The target is a DUF427 domain-containing protein from Phyllobacteriaceae.

Target sequence: MQQARPSPGFRRNPDKKITVAPHACAVTVSAGSTVLATTRQAKRLEEEGYPPVLYIPFDDIRFAALERTESKSHCPYKGDASYWRLAETGAAPDVMWAYEDPYEEMLAIKDHGAFYADRVTFEEH

Starting binder: QQRREYRRLMRRHLRKMRRRLRRKGKRRAAAAVEAFLRSGFTVEGLRAVQRALASTGDPDYDTPPQFLALAQ

The predicted pose of the binder on its target:
Amino acid sequence: MQQARPSPGFRRNPDKKITVAPHACAVTVSAGSTVLATTRQAKRLEEEGYPPVLYIPFDDIRFAALERTESKSHCPYKGDASYWRLAETGAAPDVMWAYEDPYEEMLAIKDHGAFYADRVTFEEH
Amino acid sequence: QQRREYRRLMRRHLRKMRRRLRRKGKRRAAAAVEAFLRSGFTVEGLRAVQRALASTGDPDYDTPPQFLALAQ
Repeated sequence: MQQARPSPGFRRNPDKKITVAPHACAVTVSAGSTVLATTRQAKRLEEEGYPPVLYIPFDDIRFAALERTESKSHCPYKGDASYWRLAETGAAPDVMWAYEDPYEEMLAIKDHGAFYADRVTFEEH
Repeated sequence: QQRREYRRLMRRHLRKMRRRLRRKGKRRAAAAVEAFLRSGFTVEGLRAVQRALASTGDPDYDTPPQFLALAQ
């Protein structure tokens, strides 16, 4: 069975508002001189109380410049997040998270990476 | 500036979570959240909160990426 599970968060609070919509601009994400992602298919997630977050398809992310870390987090609406840091940087902080197996209601961001805005540079075109 | 915004958001969320955990009788998880609030946002404190929340068997808890950013 590889079907997404319903979110326990949305079951408890069906009025929770999380929206995911296409982001019209092309986006480049970089750390210093290293390009981490280039996409025209970013999605903008909006959630009350948080700044908007861009979720970028994995196909448009340069995973060779990243490495998976042991960091984890959990959201009752989205699921369990996995984390990445810049490759070959040792104990550097994470720069990206993603929900690889999100709850059913959040499948729109499955296999999309989100970057910490204070740890990378976003350029929009 | 973004870090200051995250701190305000996370304190509000943690206080709501602590209140809910206390109401449900989850005293050890509530204590872990209280300790995280008091000591600042350390990686060790976040891991303690995550472990305590997981041990409740209830997946309706929230330790979002913004919590992790504060601990790093």

All structures and outcomes here are computed rather than measured, with each effect judged by comparing predicted interfaces.

Does the E5A variant hold on to the target more tightly? Prediction: seemingly not; its grip loosens. Position 5, in the binder's first helix, makes no lasting contact as glutamate or alanine. Binder Leu9 gains target Pro51 while binder Tyr61 leaves target His74, so the effect is probably indirect. The starting binder remains the working design.

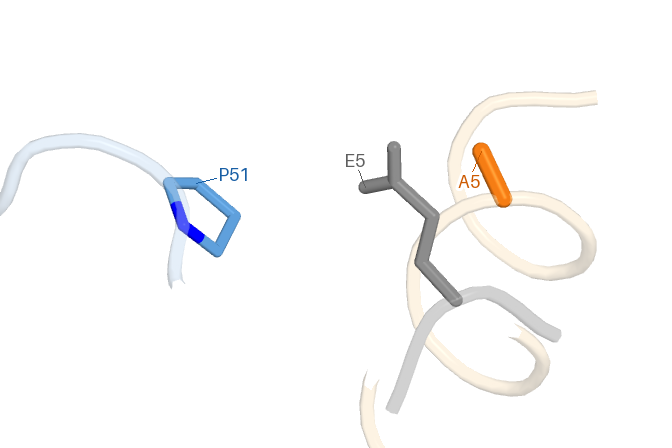
E5A near target Pro51, with the old side chain gray, the new one orange and the target blue. Only one of the repeated predictions is pictured each time, with dashes for its possible hydrogen bonds; the description keeps to bonds found in a majority of the models.

What verdict would you give D62V? Prediction: very unfavourable; binding falls sharply. Binder Asp62, in the loop before the fourth helix, rests against target Pro76. With valine, no reliable bound arrangement emerges. A short, branched side chain without a polar tip may suit this loop poorly.

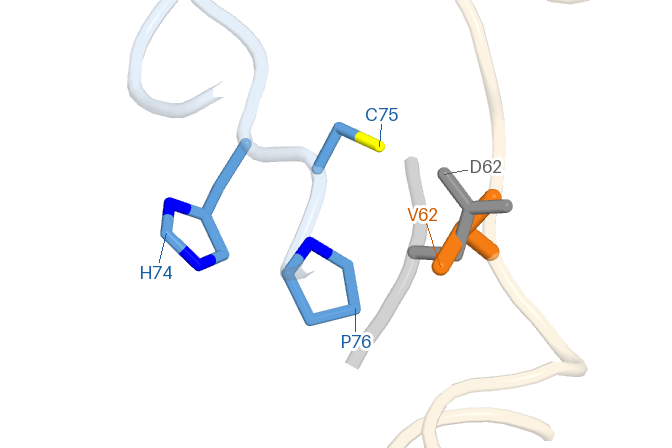
D62V with target His74, Cys75 and Pro76.

Is this binder improved by Q2R? Prediction: it appears not; binding worsens. Gln2, at the start of the binder's first helix, has no stable partner. Arginine only grazes target Ala117 and Asp118, forming no salt bridge, and the contacts leave the decline unexplained.

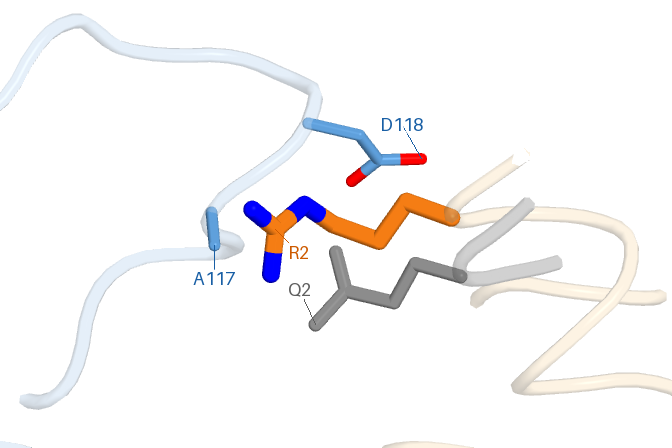
Q2R with target Ala117 and Asp118.

Does Q72F give a tighter hold? Prediction: seemingly not; the grip loosens greatly. The binder's last residue, Gln72, lies against target Pro93 and Asp94 and hydrogen-bonds to Asp94 and Arg119. Phenylalanine's ring cannot make such bonds, which may be why the model finds no convincing placement for this variant.

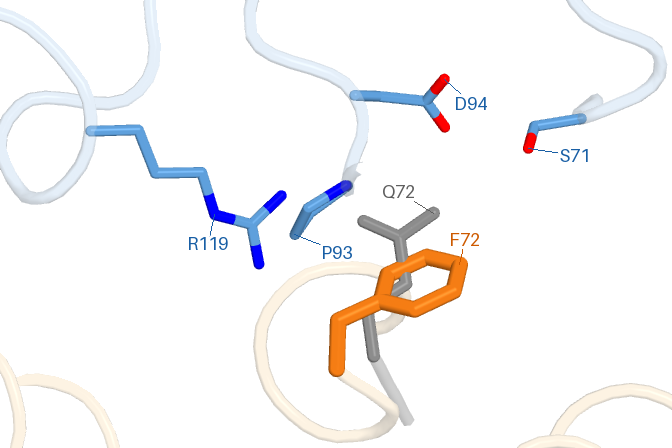
Q72F with target Ser71, Pro93, Asp94 and Arg119.

How would you judge Q2Y? Prediction: very unfavourable; binding drops steeply. Unlike the unengaged glutamine, tyrosine brushes target Ala117. Binder His13 gains a hydrogen bond to the backbone of target Gly49, binder Pro64 meets target Tyr50, and binder Arg3 moves away from the like-charged target Arg119. These apparently helpful shifts do not explain the loss.

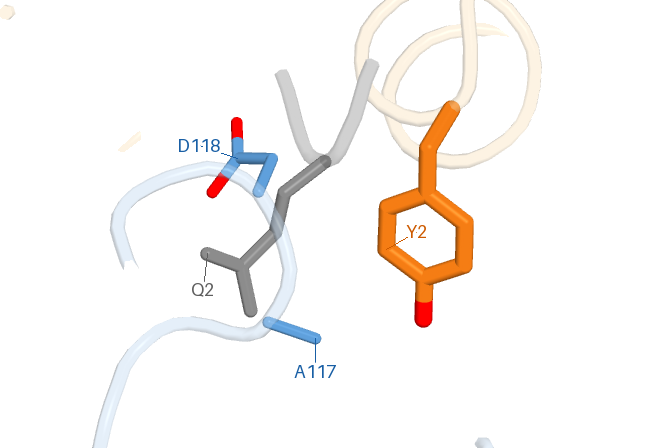
Q2Y with target Ala117 and Asp118, the old binder overlaid on the new pose.

Is L68A an improvement? Prediction: it appears not; binding is much worse. Leu68, in the binder's fourth helix, sits against target Tyr83. With alanine, the model cannot place the binder with confidence, perhaps because a methyl group is too small to cover that ring.

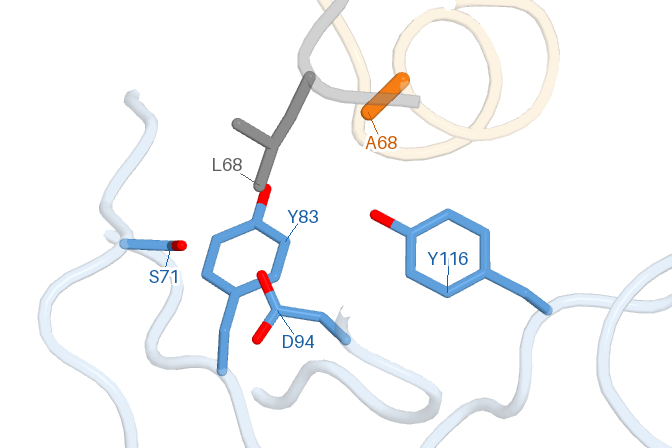
L68A with target Ser71, Tyr83, Asp94 and Tyr116.

Does the Y6L variant grip more firmly? Prediction: seemingly yes. In the binder's first helix, Tyr6 leans on target Pro51. Leucine settles against target Tyr50 instead, while binder Met10 loses its contact with that ring. A smaller nonpolar side chain may fit more easily beside this target loop. Y6L enters the working design.

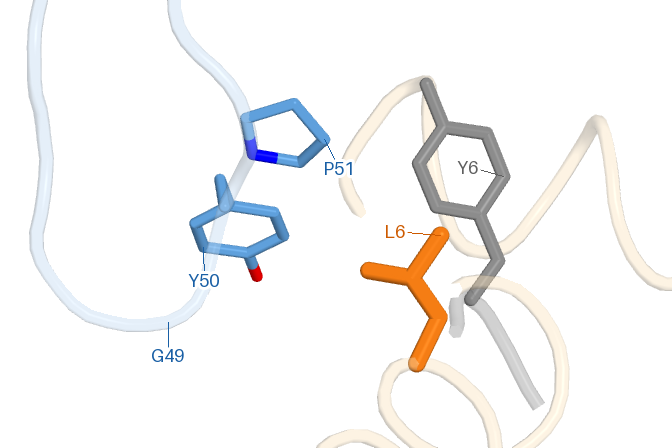
Y6L with target Gly49, Tyr50 and Pro51.

What is your verdict on L68Y? Prediction: very unfavourable; binding goes far down. Tyrosine keeps leucine's contact with target Tyr83 and adds hydrogen bonds involving target Lys72 and Arg119, and binder Arg3 pairs with target Asp118. However, binder Gln72 loses hydrogen bonds to the side chains of target Asp94 and Arg119. With alanine also faring badly, the site seems to prefer leucine's intermediate size.

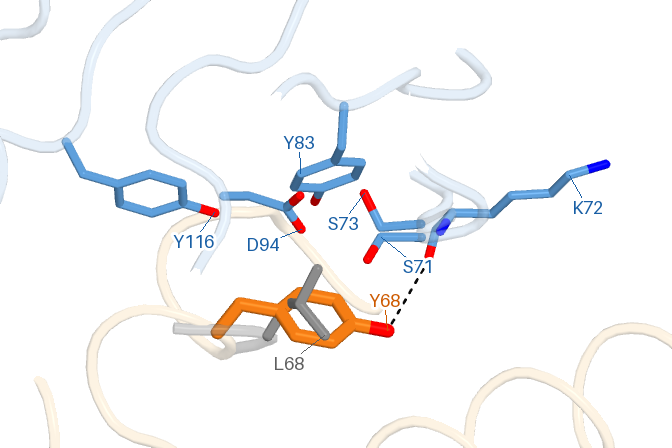
L68Y with target Ser71, Lys72, Ser73, Tyr83, Asp94 and Tyr116.

Does Y61F improve the binder? Prediction: it appears not; binding worsens greatly. Tyr61, in the binder's loop, lies against target His74. Phenylalanine lacks only the hydroxyl yet keeps no lasting contact, and binder Thr63 loses a hydrogen bond to that histidine's backbone. The hydroxyl may help position the loop.

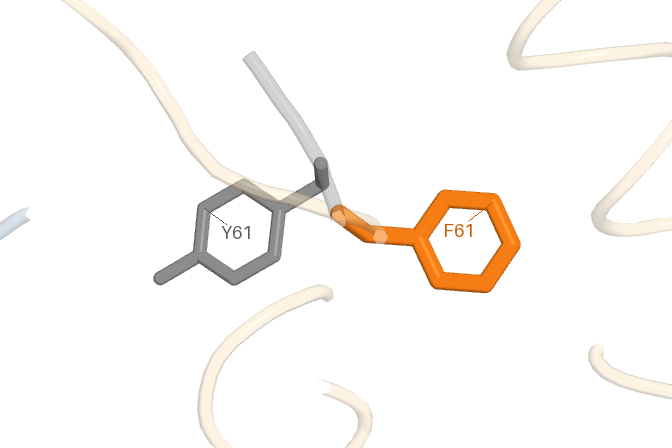
Y61F, with the old binder overlaid on the new pose.

Does the Y61I variant hold on more tightly? Prediction: seemingly not; its grip is far looser. Where tyrosine rests on target His74, isoleucine only skims it and Pro76, and binder Pro59 leaves target Pro8. New first-helix contacts with target Tyr50 and Pro51 evidently do not compensate. Both the ring and the hydroxyl of tyrosine may matter here.

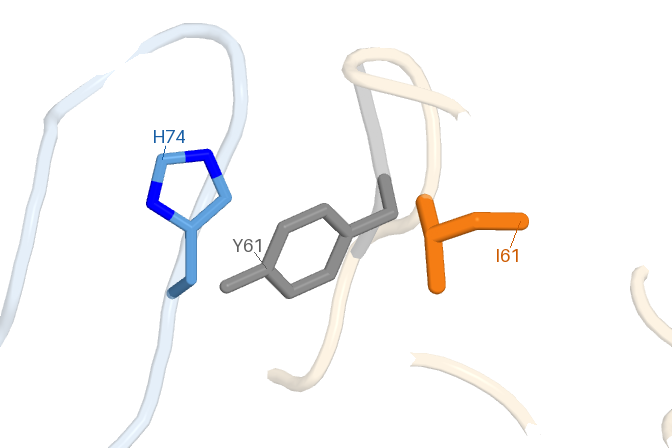
Y61I with target His74.

What verdict would you give F67M? Prediction: favourable; binding goes up. Phe67, in the binder's fourth helix, hardly reaches target Tyr50, and methionine has no regular target partner. Elsewhere, binder Met10 returns to Tyr50 and binder Asp62 gains target Cys75. The flexible side chain may let its neighbours settle. F67M joins Y6L in the working design.

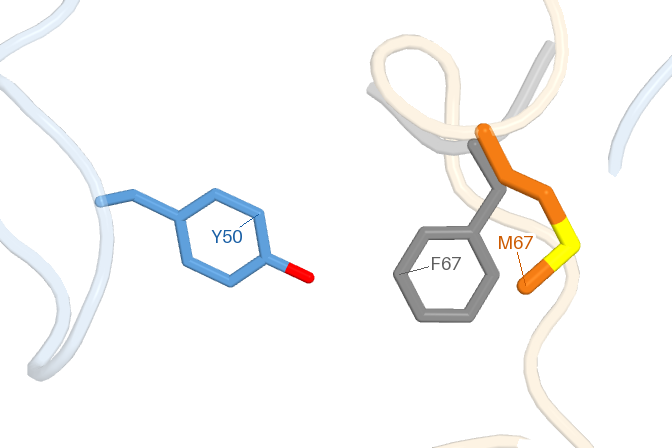
F67M with target Tyr50.

Is this binder improved by M10R? Prediction: it appears not; binding is much worse. Binder Met10 lies against target Tyr50, whereas arginine forms a salt bridge with target Asp118. The first helix gains contacts around target Ala117 and Asp118, but binder Leu9 leaves Tyr50 and binder Pro59 loses its hydrogen bond to target His74. The new charge may draw the helix out of a better position.

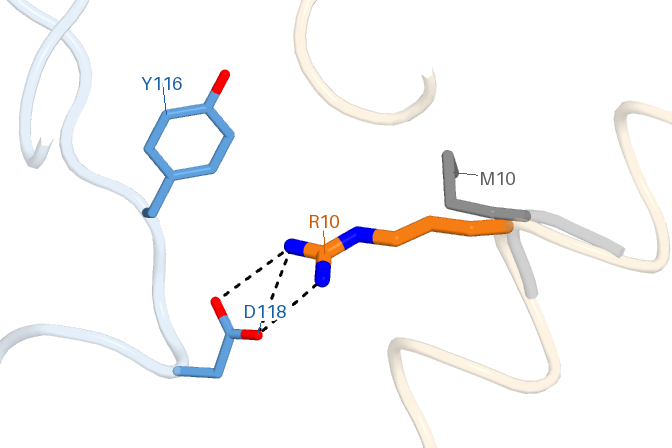
M10R with target Tyr116 and Asp118, the old binder overlaid on the new pose.

Does Q72F tighten the hold of the current working design? Prediction: seemingly not; the grip loosens. This time phenylalanine has a backbone hydrogen bond to target Arg119, but glutamine's contacts with target Pro93 and Asp94 are gone. Binder Asp62 also leaves target Cys75. In both backgrounds, this end seems to prefer a polar side chain.

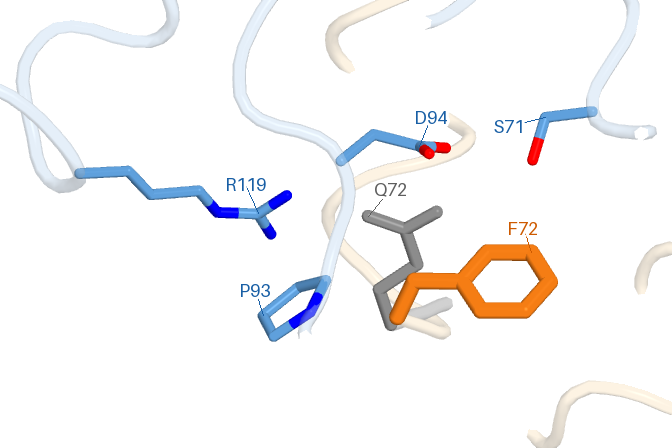
Q72F with target Ser71, Pro93, Asp94 and Arg119.

How would you rate D62Y? Prediction: favourable; binding rises. Tyrosine keeps the aspartate's contacts with target Cys75 and Pro76 and adds a hydrogen bond to target Tyr50, although binder Pro65 leaves target Tyr83. Unlike valine, it offers a long reach and a polar tip, which plausibly let it span these patches. D62Y is added to the working design.

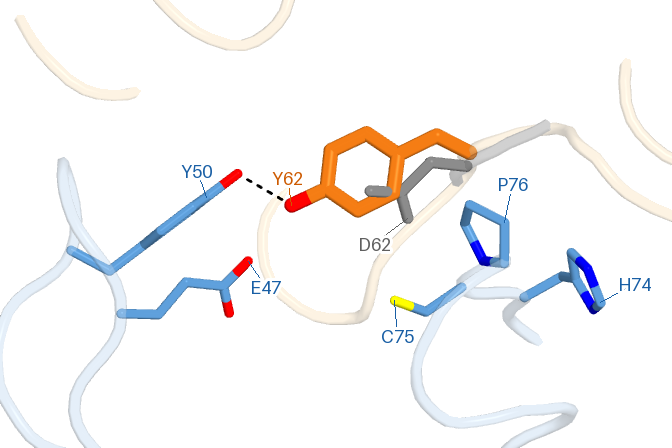
D62Y with target Glu47, Tyr50, His74, Cys75 and Pro76.

Is Y62W an improvement? Prediction: it appears not; binding worsens sharply. Tryptophan still covers target Cys75 and Pro76 but lacks the hydrogen bond to target Tyr50. Binder Pro59 and Tyr61 lose contacts with target His74, while salt bridges form to target Arg12 and Asp118. The larger ring may push the loop out of place.

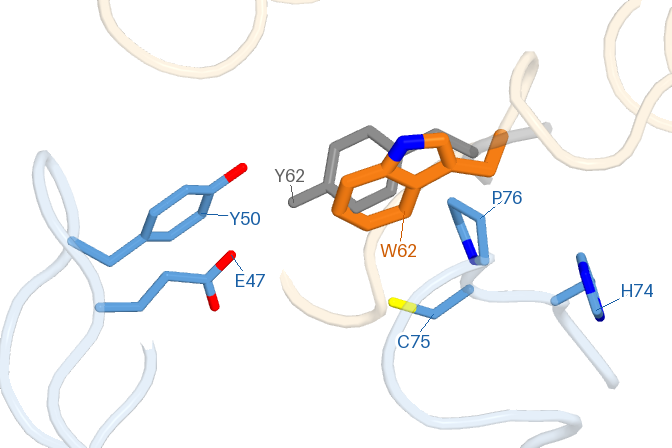
Y62W with target Glu47, Tyr50, His74, Cys75 and Pro76.

Does the P65I variant grip more tightly? Prediction: seemingly not; its hold is far weaker. Pro65, early in the binder's fourth helix, nestles against target Trp97 and Tyr116, and its backbone hydrogen-bonds to Tyr116. Isoleucine yields no dependable docked structure. Proline's compact ring probably both fits this aromatic pocket and helps start the helix.

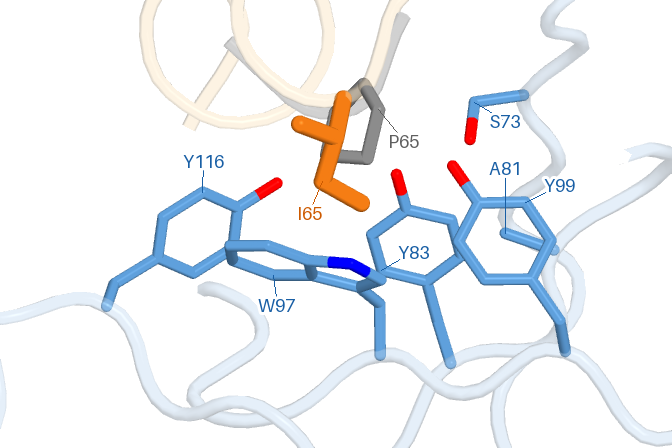
P65I with target Ser73, Ala81, Tyr83, Trp97, Tyr99 and Tyr116, the variant overlaid on the earlier design's pose.

What verdict would you give L6W? Prediction: very unfavourable; binding drops steeply. Binder Leu6 now only brushes target Tyr50. Tryptophan rests on target Pro51, as the original tyrosine does, and binder Pro65 trades its packing against target Tyr116 for Tyr83. Both aromatic residues trail leucine, suggesting that bulk here disturbs the wider fit.

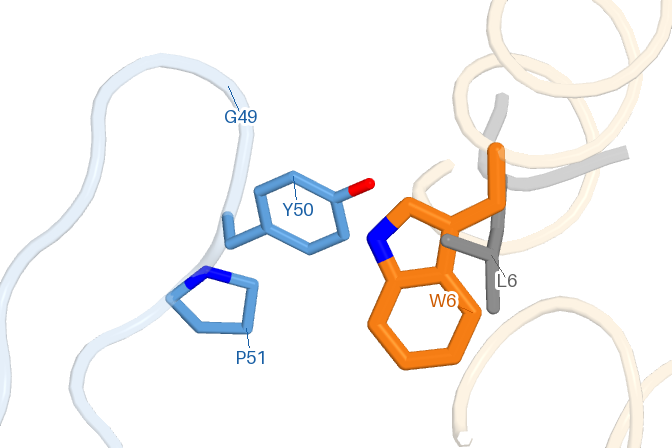
L6W with target Gly49, Tyr50 and Pro51.

Is this binder improved by R20H? Prediction: it appears not; binding is much worse. Arg20, in the binder's first helix, sits near the like-charged target Arg12, and histidine makes no lasting contact. Removing a repulsion might be expected to help, so the contacts do not account for this result.

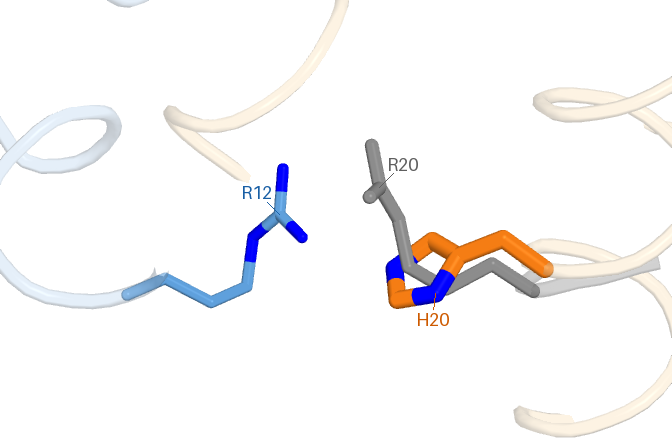
R20H with target Arg12.

The best design overall is Y6L/D62Y/F67M. Its predicted binding is far better than that of the start, and its interface is modelled with confidence.

Final binder: QQRRELRRLMRRHLRKMRRRLRRKGKRRAAAAVEAFLRSGFTVEGLRAVQRALASTGDPDYYTPPQMLALAQ

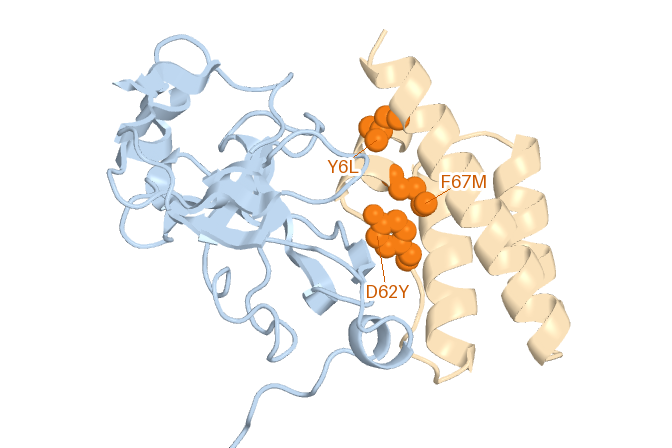
The final complex, with the target pale blue, the binder pale orange and the changed side chains as orange spheres.

The predictions favour a binder whose loop lies along target His74 to Pro76. There, binder Pro59 and Thr63 hydrogen-bond to His74, and binder Asp60 pairs with target Arg12, though these positions are untested. Tyrosine is preferred at binder position 61, against His74, and at 62, where it also reaches target Tyr50.

Further along, they favour compact Pro65 against target Trp97 and Tyr116, medium-sized Leu68 against target Tyr83, and polar Gln72 beside target Asp94 and Arg119. Near target Tyr50, the binder does best with nonaromatic, nonpolar residues: Leu6, Met10 and Met67.

The predictions argue against oversized rings at binder positions 6, 62 and 68, and against stripping polar groups from 61, 62 or 72. Gaining a salt bridge to target Asp118 repeatedly comes with weaker predicted binding, as other contacts give way. Even binder Gln2, Glu5 and Arg20, which make no obviously helpful contact, fare better unchanged than with the replacements tried.